The target is a Sel1 repeat family protein from Moritella, possibly a single domain of it: MYETGHGVAQSYSDAINWYRKAAEQENIYAQTNLGDMYKKGLGVTKNNSEALIWYSKAAEQGYLKAKRRLKYLDGI

The starting binder is a nanobody of 125 residues: QVQLQESGGGLVQAGGSLRLSCAASGHSIRTTTVGWFRQAPGKEREFVGAIRVRDGRTSYADSVKDRFTISRDNAKNTVYLEMNNLKPEDTAVYYCAAIDIRRGPGDYLNVRIYWGQGTQVTVSS

The two are predicted to dock like this:
Amino acid sequence: MYETGHGVAQSYSDAINWYRKAAEQENIYAQTNLGDMYKKGLGVTKNNSEALIWYSKAAEQGYLKAKRRLKYLDGI
Amino acid sequence: QVQLQESGGGLVQAGGSLRLSCAASGHSIRTTTVGWFRQAPGKEREFVGAIRVRDGRTSYADSVKDRFTISRDNAKNTVYLEMNNLKPEDTAVYYCAAIDIRRGPGDYLNVRIYWGQGTQVTVSS
């Protein structure tokens, strides 16, 4: 069982719901983490195009980690 | 710098088909990835699918896989969303977005997202 934060999420599905709420409010860390989950298929079906979109949202706001994620995103 | 305009929306009966266009002006979208998104009343905007315009590689959300097809016409600087077997839950405003990623020396990366204005699709039962 995967645990994130202070035990708030008990599965990848719970983690993605948390990240999605924050990412939709333009939180760059959540956007980047949500991108990671789509890239790896954690709690969602793997989808590099959706990862690209979330990373791009964070990168457009200047988040360097998201820019690095974009630089190495395969297939995009 | 890139302006996107969706068209082709409208009212359609369940089981029907529509083709949306995302026409770009200003600059070529050939080096971009174009995504389709939709937002139903009272819901968050959700990913529908995307195409890497240079080579035509596509991907889709699970909810529309096998019913929707994304294509491009580089000569017209346009991306299309063909929607088949439409259902009432497909009712939404549909948006396209062009994601422009420009690389340079070292770790330089410039990212811009250009959004269209949206076109309404209404599927009645």
């Amino acid at each position: 069982m995967y645990e994130t934060g202070h035990g708030v999420a008990q599965s990848y599905s719970d983690a993605i719901n948390w990240y999605r709420k924050a990412a939709e409010q333009e939180n760059i860390y959540a956007q980047t983490n949500l991108g990671d989950m789509y890239k790896k298929g954690l709690g969602v079906t793997k989808n590099n195009s959706e990862a690209l979109i979330w990373y791009s949202k964070a990168a457009e706001q200047g988040y360097l980690k998201a820019k690095r994620r974009l630089k190495y995103l395969d297939g995009i | 710098q890139v302006q996107l305009q969706e068209s082709g929306g409208g009212l359609v009966q369940a089981g029907g088909s529509l083709r949306l266009s995302c026409a770009a002006s200003g600059h070529s979208i050939r080096t971009t990835t174009v995504g389709w998104f939709r937002q139903a009343p009272g819901k968050e905007r959700e990913f529908v699918g995307a195409i890497r315009v240079r080579d035509g590689r596509t991907s889709y959300a699970d909810s529309v896989k096998d019913r929707f097809t994304i294509s491009r016409d580089n000569a017209k600087n346009t991306v299309y969303l063909e929607m088949n077997n439409l259902k009432p839950e497909d009712t939404a405003v549909y948006y396209c977005a062009a994601i422009d990623i420009r690389r340079g020396p070292g770790d330089y990366l410039n990212v811009r997202i250009y959004w269209g204005q949206g076109t309404q699709v209404t599927v009645s039962s």

Residues are numbered sequentially along each chain, with no antibody numbering scheme. The site is mostly helical: the nanobody's CDR3 lies along the target from Ile53 to Lys71, while its CDR2 and framework meet the stretch from Thr45 to Ile53 and the loop around Gly75. All structures and outcomes here are computed, and no binding has been measured. Each mutant alters the running best, initially the starting nanobody, and is compared with it.

Do arginine 103 to proline, valine 111 to leucine and arginine 112 to lysine compromise predicted recognition of the target?

Result: Yes, severely. In CDR3, Val111 rests against target Ser56 and Ala59, while both arginines only graze the target. The mutant has no reliable pose, and the blame cannot be divided among its mutations.

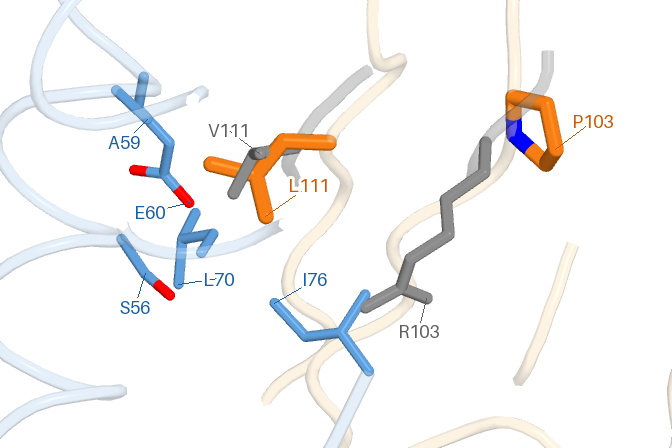
Valine 111 to leucine and arginine 103 to proline near Ser56, Ala59 and Leu70, with old side chains gray, new ones orange and target residues blue. The close-ups each come from a single predicted structure, whose polar contacts are dashed; the text follows the consensus of the predictions, so the two can differ.

In the model, does arginine 103 to serine tighten or loosen the complex?

Result: It loosens it greatly, leaving no dependable pose. Arg103 only brushes target Leu70 and Ile76, too little to explain the loss. Its length or charge may help organize CDR3.

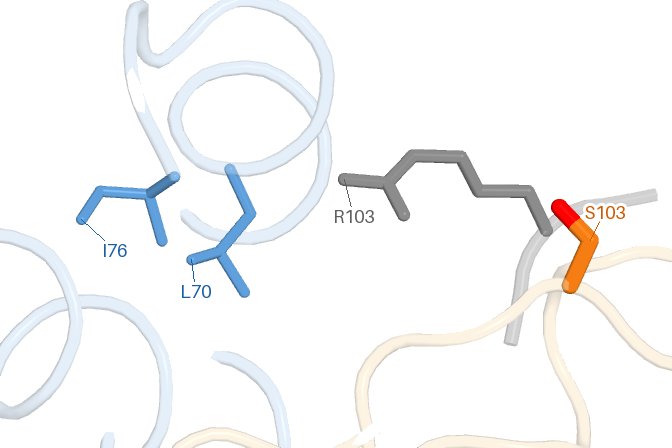
Arginine 103 to serine, overlaid on the earlier pose, near target Leu70 and Ile76.

Good or bad for predicted binding: isoleucine 101 to serine?

Result: Very bad. Ile101 in CDR3 presses against target Leu70. A small polar serine probably cannot replace that hydrophobic contact, and the placement becomes uncertain.

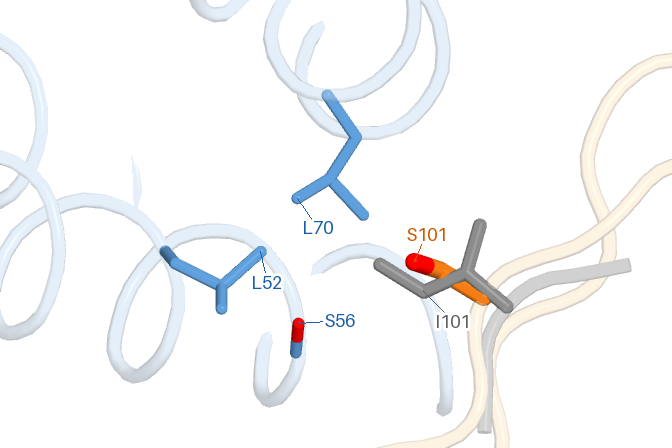
Isoleucine 101 to serine, overlaid on the earlier pose, near target Leu52, Ser56 and Leu70.

Does arginine 52 to tyrosine improve predicted binding?

Result: No, it stays about the same. Arg52 in CDR2 hydrogen-bonds to the backbone of target Gly75. Tyrosine instead leans on target Leu52, as the binder's Ile99 now does too. Hydrophobic packing seems to offset the lost bond, and the running best stands.

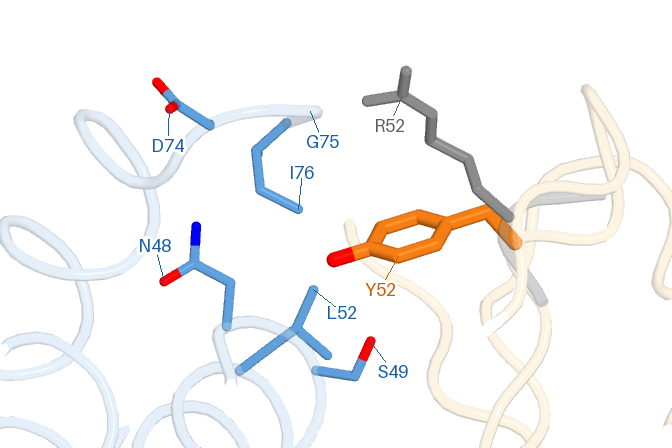
Arginine 52 to tyrosine near target Leu52 and Gly75.

How do threonine 31 to arginine and asparagine 110 to leucine affect predicted affinity?

Result: It falls sharply, with no trustworthy pose. Neither Thr31 in CDR1 nor Asn110 in CDR3 has a lasting target contact, so contacts offer no explanation; loop shape may be involved.

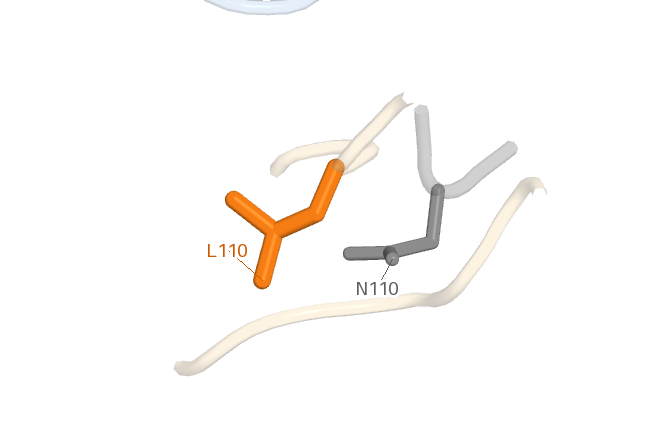
Asparagine 110 to leucine, with no target residue close enough to draw.

Do arginine 57 to isoleucine and serine 59 to tyrosine compromise modelled recognition?

Result: Yes, badly. In CDR2, Arg57 skims target Gly75 and Ser59 hydrogen-bonds to target Asn47. The mutant finds no convincing pose. Tyrosine may be too bulky here, but neither mutation is tested alone.

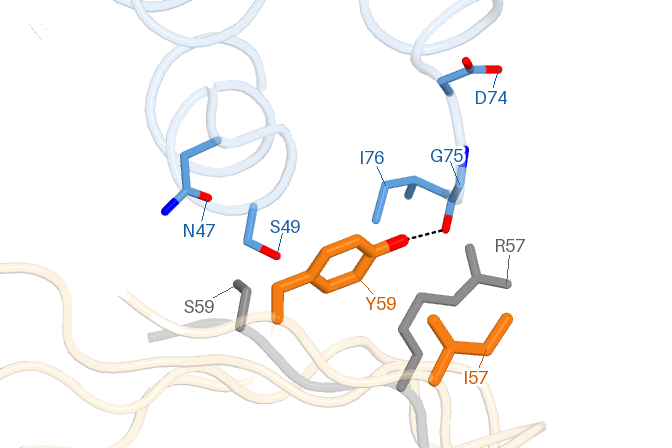
Serine 59 to tyrosine and arginine 57 to isoleucine near target Asn47, Ser49 and Gly75.

Do threonine 33 to aspartate, isoleucine 101 to leucine and aspartate 107 to leucine tighten or loosen the modelled complex?

Result: They loosen it greatly, and the pose becomes unreliable. Thr33 and Ile101 lie against target Leu52 and Leu70 respectively, and Asp107 forms a salt bridge with target Lys71. Placing charge beside a leucine, reshaping the packing or losing the bridge could each be costly.

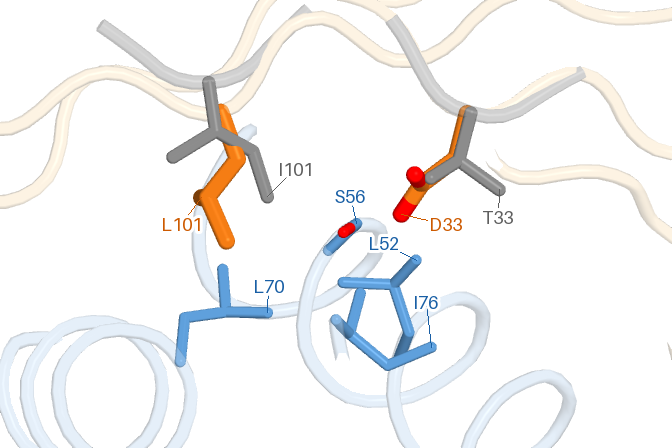
Isoleucine 101 to leucine and threonine 33 to aspartate, overlaid on the earlier pose, near target Leu52 and Leu70.

Good or bad for predicted binding: arginine 52 to tyrosine, arginine 57 to lysine and isoleucine 101 to valine?

Result: Very bad, with no settled pose. Tyr52 is tolerated alone, so suspicion falls on the other two or on the combination. Valine, one carbon shorter than isoleucine, may reach target Leu70 less well.

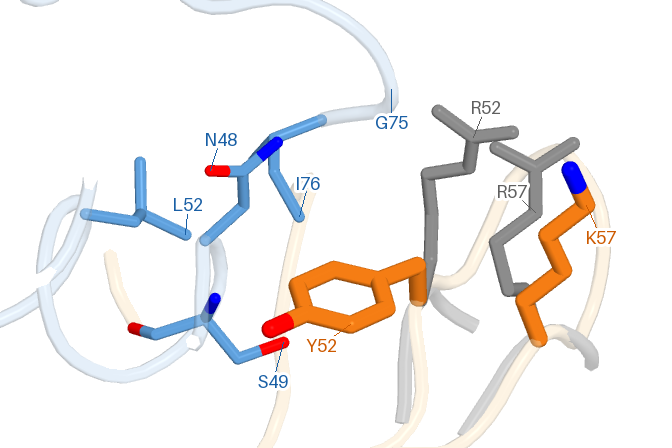
Arginine 52 to tyrosine and arginine 57 to lysine, overlaid on the earlier pose, near target Leu52 and Gly75.

Do arginine 57 to methionine and glycine 104 to alanine improve predicted binding?

Result: Yes, and this mutant becomes the running best. Arg57's faint contact with target Gly75 disappears, and neither new residue touches the target steadily. Alanine might stiffen CDR3, but the contacts do not explain the gain or say which mutation supplies it.

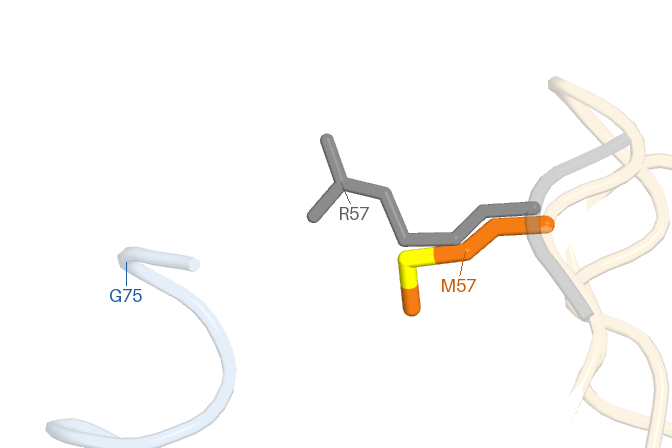
Arginine 57 to methionine near target Gly75.

What do aspartate 107 to glutamine and isoleucine 113 to arginine do to predicted affinity?

Result: It drops steeply, and no pose is dependable. Glutamine lacks Asp107's charge for pairing with target Lys71. Ile113 sits against target Ser56, Lys57 and Glu60, with a backbone hydrogen bond to Glu60, and arginine could be repelled by Lys57. Either mutation might be responsible.

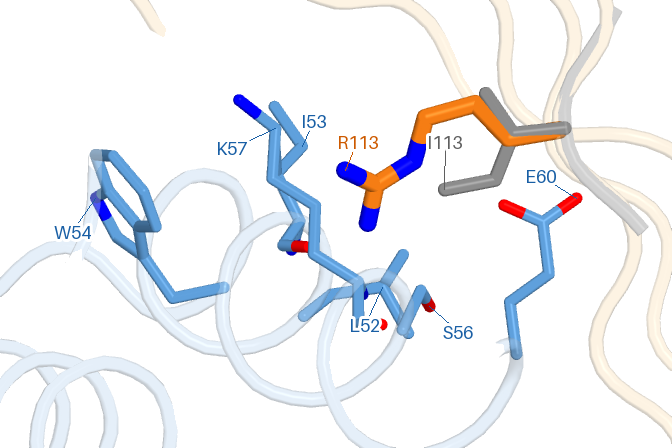
Isoleucine 113 to arginine, overlaid on the earlier pose, near target Ser56, Lys57 and Glu60.

Do leucine 109 to phenylalanine, valine 111 to isoleucine and arginine 112 to lysine compromise predicted recognition?

Result: Yes, severely, leaving the placement uncertain. Leu109 nestles against target Lys67, Leu70 and Lys71, and Val111 against target Ser56, Ala59 and Glu60. Larger side chains may crowd these helices, though the lysine could also contribute.

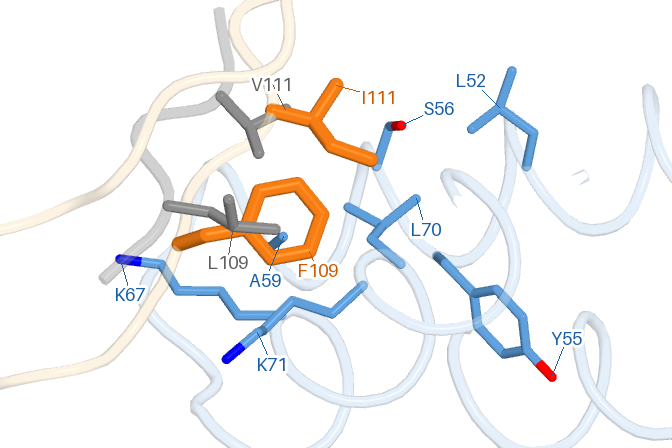
Leucine 109 to phenylalanine and valine 111 to isoleucine, overlaid on the earlier pose, near target Ala59, Lys67 and Leu70.

In the model, does tyrosine 108 to threonine tighten or loosen the complex?

Result: It tightens it, giving a new running best. Tyr108 has no stable target contact, whereas threonine lightly touches target Leu64 and Lys67. The binder's Ile99 and Ile101 also gain packing against target Leu52, so the smaller residue may let CDR3 settle closer.

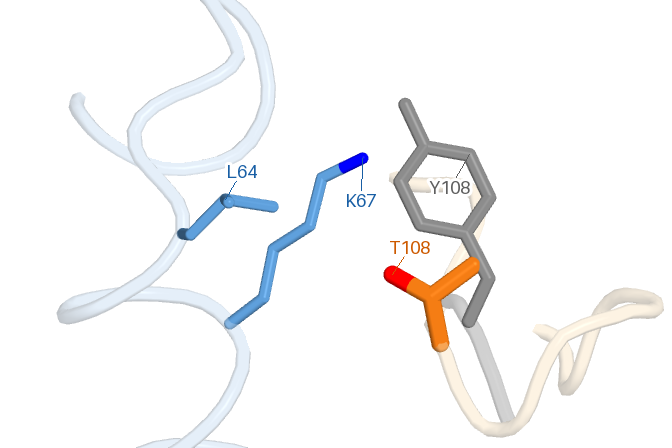
Tyrosine 108 to threonine near target Leu64 and Lys67.

Good or bad for predicted binding: threonine 108 to serine?

Result: Neither. Serine still grazes target Lys67 but no longer Leu64, which suggests that threonine's extra methyl group matters little. Thr108 stays.

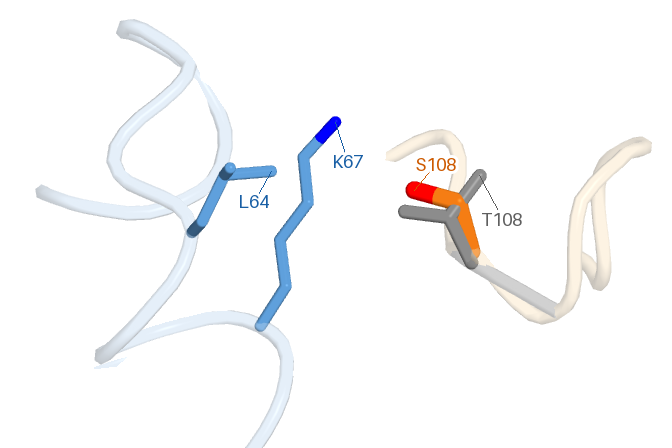
Threonine 108 to serine near target Leu64 and Lys67.

Does alanine 50 to glutamate improve predicted binding?

Result: No, it is far worse, with no credible pose. Ala50 in CDR2 just reaches target Ser49. Glutamate probably forces bulk and negative charge into a tight space near target Glu50.

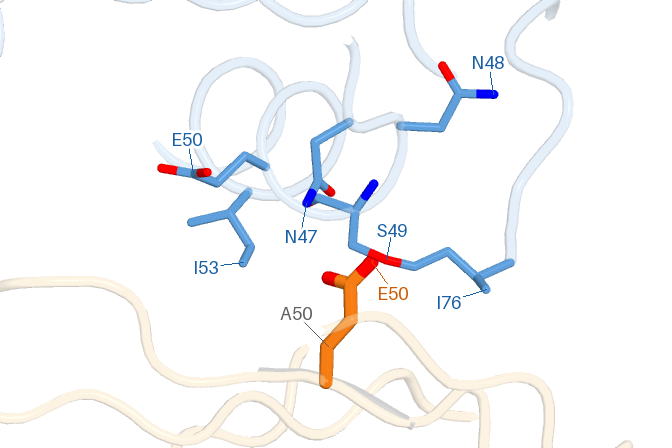
Alanine 50 to glutamate, overlaid on the earlier pose, near target Ser49, Glu50 and Ile53.

How do aspartate 55 to serine and leucine 109 to serine affect predicted affinity?

Result: It falls sharply, and the pose is unresolved. Asp55 in CDR2 makes no lasting target contact, while Leu109 covers target Leu70 and Lys71. Losing that hydrophobic cover is the likelier cause, though it is not isolated.

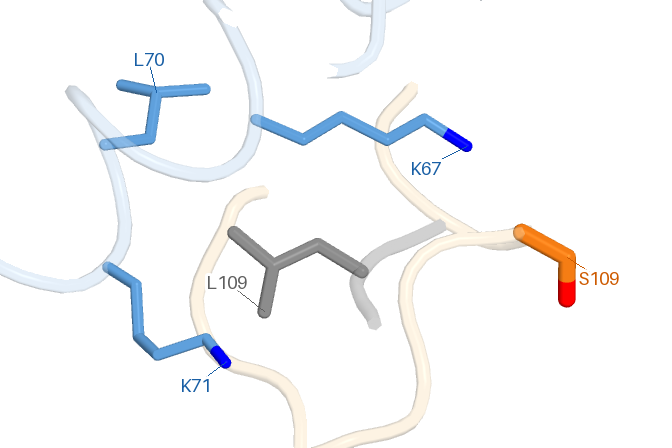
Leucine 109 to serine, overlaid on the earlier pose, near target Lys67, Leu70 and Lys71.

Does leucine 109 to isoleucine compromise modelled recognition?

Result: Yes, plainly. Isoleucine keeps the backbone hydrogen bond to target Lys67 and the packing against Leu70 and Lys71, and adds packing against Lys67. The binder's Arg103 also gains a hydrogen bond to the backbone of target Lys71. These contacts do not account for the decline, and Leu109 stays.

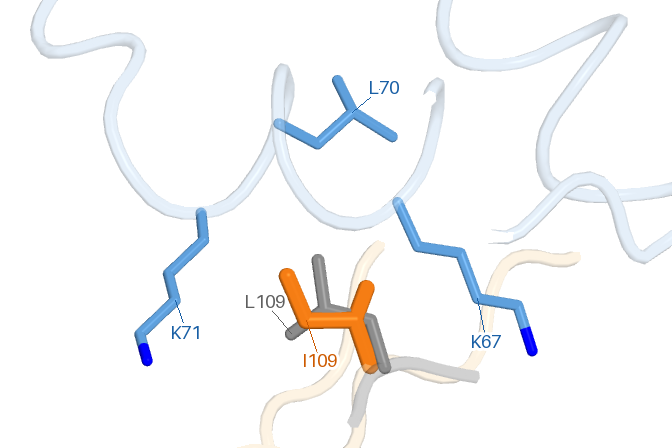
Leucine 109 to isoleucine near target Lys67, Leu70 and Lys71.

Do threonine 32 to leucine, serine 59 to glycine and leucine 109 to isoleucine tighten or loosen the modelled complex?

Result: They tighten it, and all three enter the running best. Gly59 trades serine's hydrogen bond to target Asn47 for a backbone bond to target Ser49. Ile109 packs as in the previous mutant, and Leu32 in CDR1 makes no steady target contact.

Elsewhere, the binder's Arg54 gains a salt bridge and a hydrogen bond with target Asp74. Its Ile99 shifts from target Leu52 and Ile53 to Ser56, and its Ile101 leaves Leu52. Since Ile109 alone is unfavorable, the gain presumably depends on one or both companions.

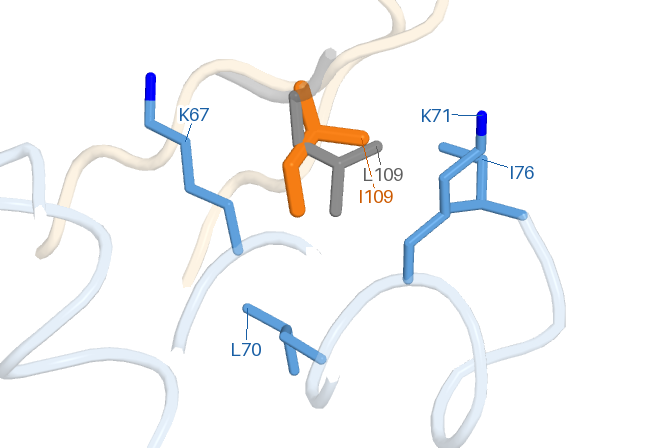
Leucine 109 to isoleucine near target Lys67, Leu70, Lys71 and Ile76.

Good or bad for predicted binding: arginine 52 to histidine?

Result: Very bad. Arg52 now forms a salt bridge with target Asp74 and hydrogen-bonds to its backbone. Histidine, shorter and mostly uncharged, holds no steady contact, and the binder adopts a different pose. Tyrosine is tolerated in the starting design, which lacks this bridge, so the need for arginine may depend on that pairing.

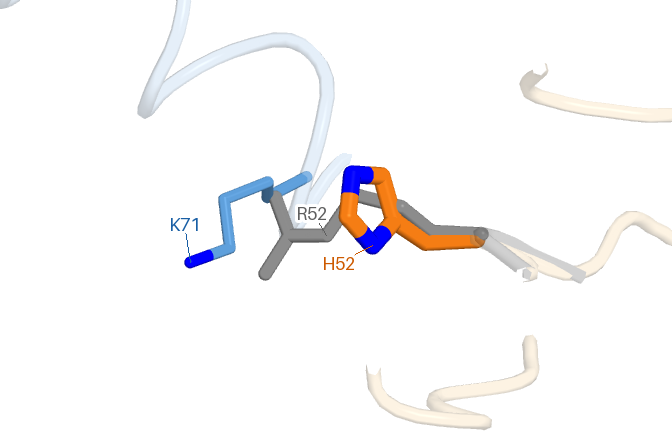
Arginine 52 to histidine, with the old binder overlaid on the new pose, near target Lys71.

Does glycine 59 to serine improve predicted binding?

Result: No, it is far worse. The hydrogen bond to target Asn47 returns, replacing the backbone bond to target Ser49. The binder's Ile101 loses its packing against target Asp74, although its Ile99 regains target Ile53 and its Arg112 forms a salt bridge with target Glu60. This reversal shows that Gly59 matters in this design, perhaps because having no side chain lets the backbone approach Ser49.

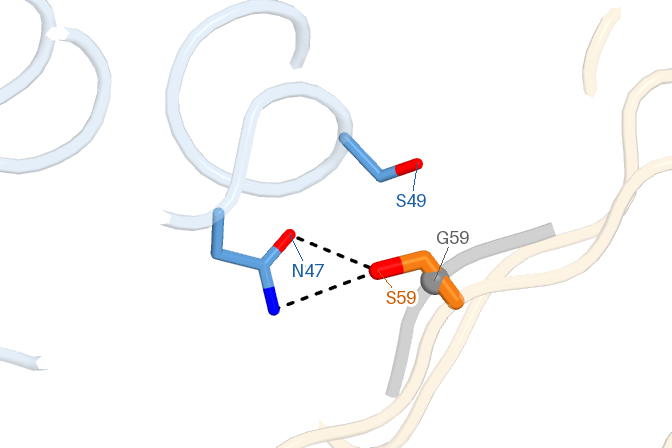
Glycine 59 to serine near target Asn47 and Ser49.

The best design overall carries Leu32, Met57, Gly59, Ala104, Thr108 and Ile109. It is predicted to bind far better than the start, with a confidently modelled interface: QVQLQESGGGLVQAGGSLRLSCAASGHSIRTLTVGWFRQAPGKEREFVGAIRVRDGMTGYADSVKDRFTISRDNAKNTVYLEMNNLKPEDTAVYYCAAIDIRRAPGDTINVRIYWGQGTQVTVSS

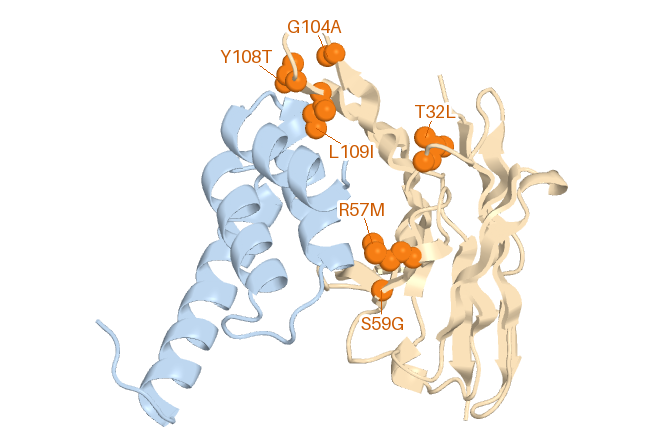
The whole final complex, with the target pale blue, the binder pale orange and side chains that differ from the start as orange spheres.

What does this target want from a binder?

The predictions favor aliphatic CDR3 side chains along the target's helices: Ile101 and Ile109 against target Leu70, and Ile99, Val111 and Ile113 around target Ser56. The framework's Phe37 and Phe47 cover target Ile53, while its Tyr60 and Asp62 hydrogen-bond to target Asn47 and Thr45 respectively. Complementary charges flank this packing, with binder Arg52 and Arg54 meeting target Asp74 and binder Asp107 meeting target Lys71. The predictions also favor keeping the binder's Arg103, which ends up against target Ile76, along with glycine at 59 and a small residue at 108.

They argue against serine at binder position 101 or 103, glutamate at 50 and histidine at 52. Enlarging 109 or 111, or removing the charge at 107, also looks risky, though these are tested only in combinations. Extra contacts alone do not guarantee better predicted binding, and a mutation that is unfavorable by itself can still belong to a better combination.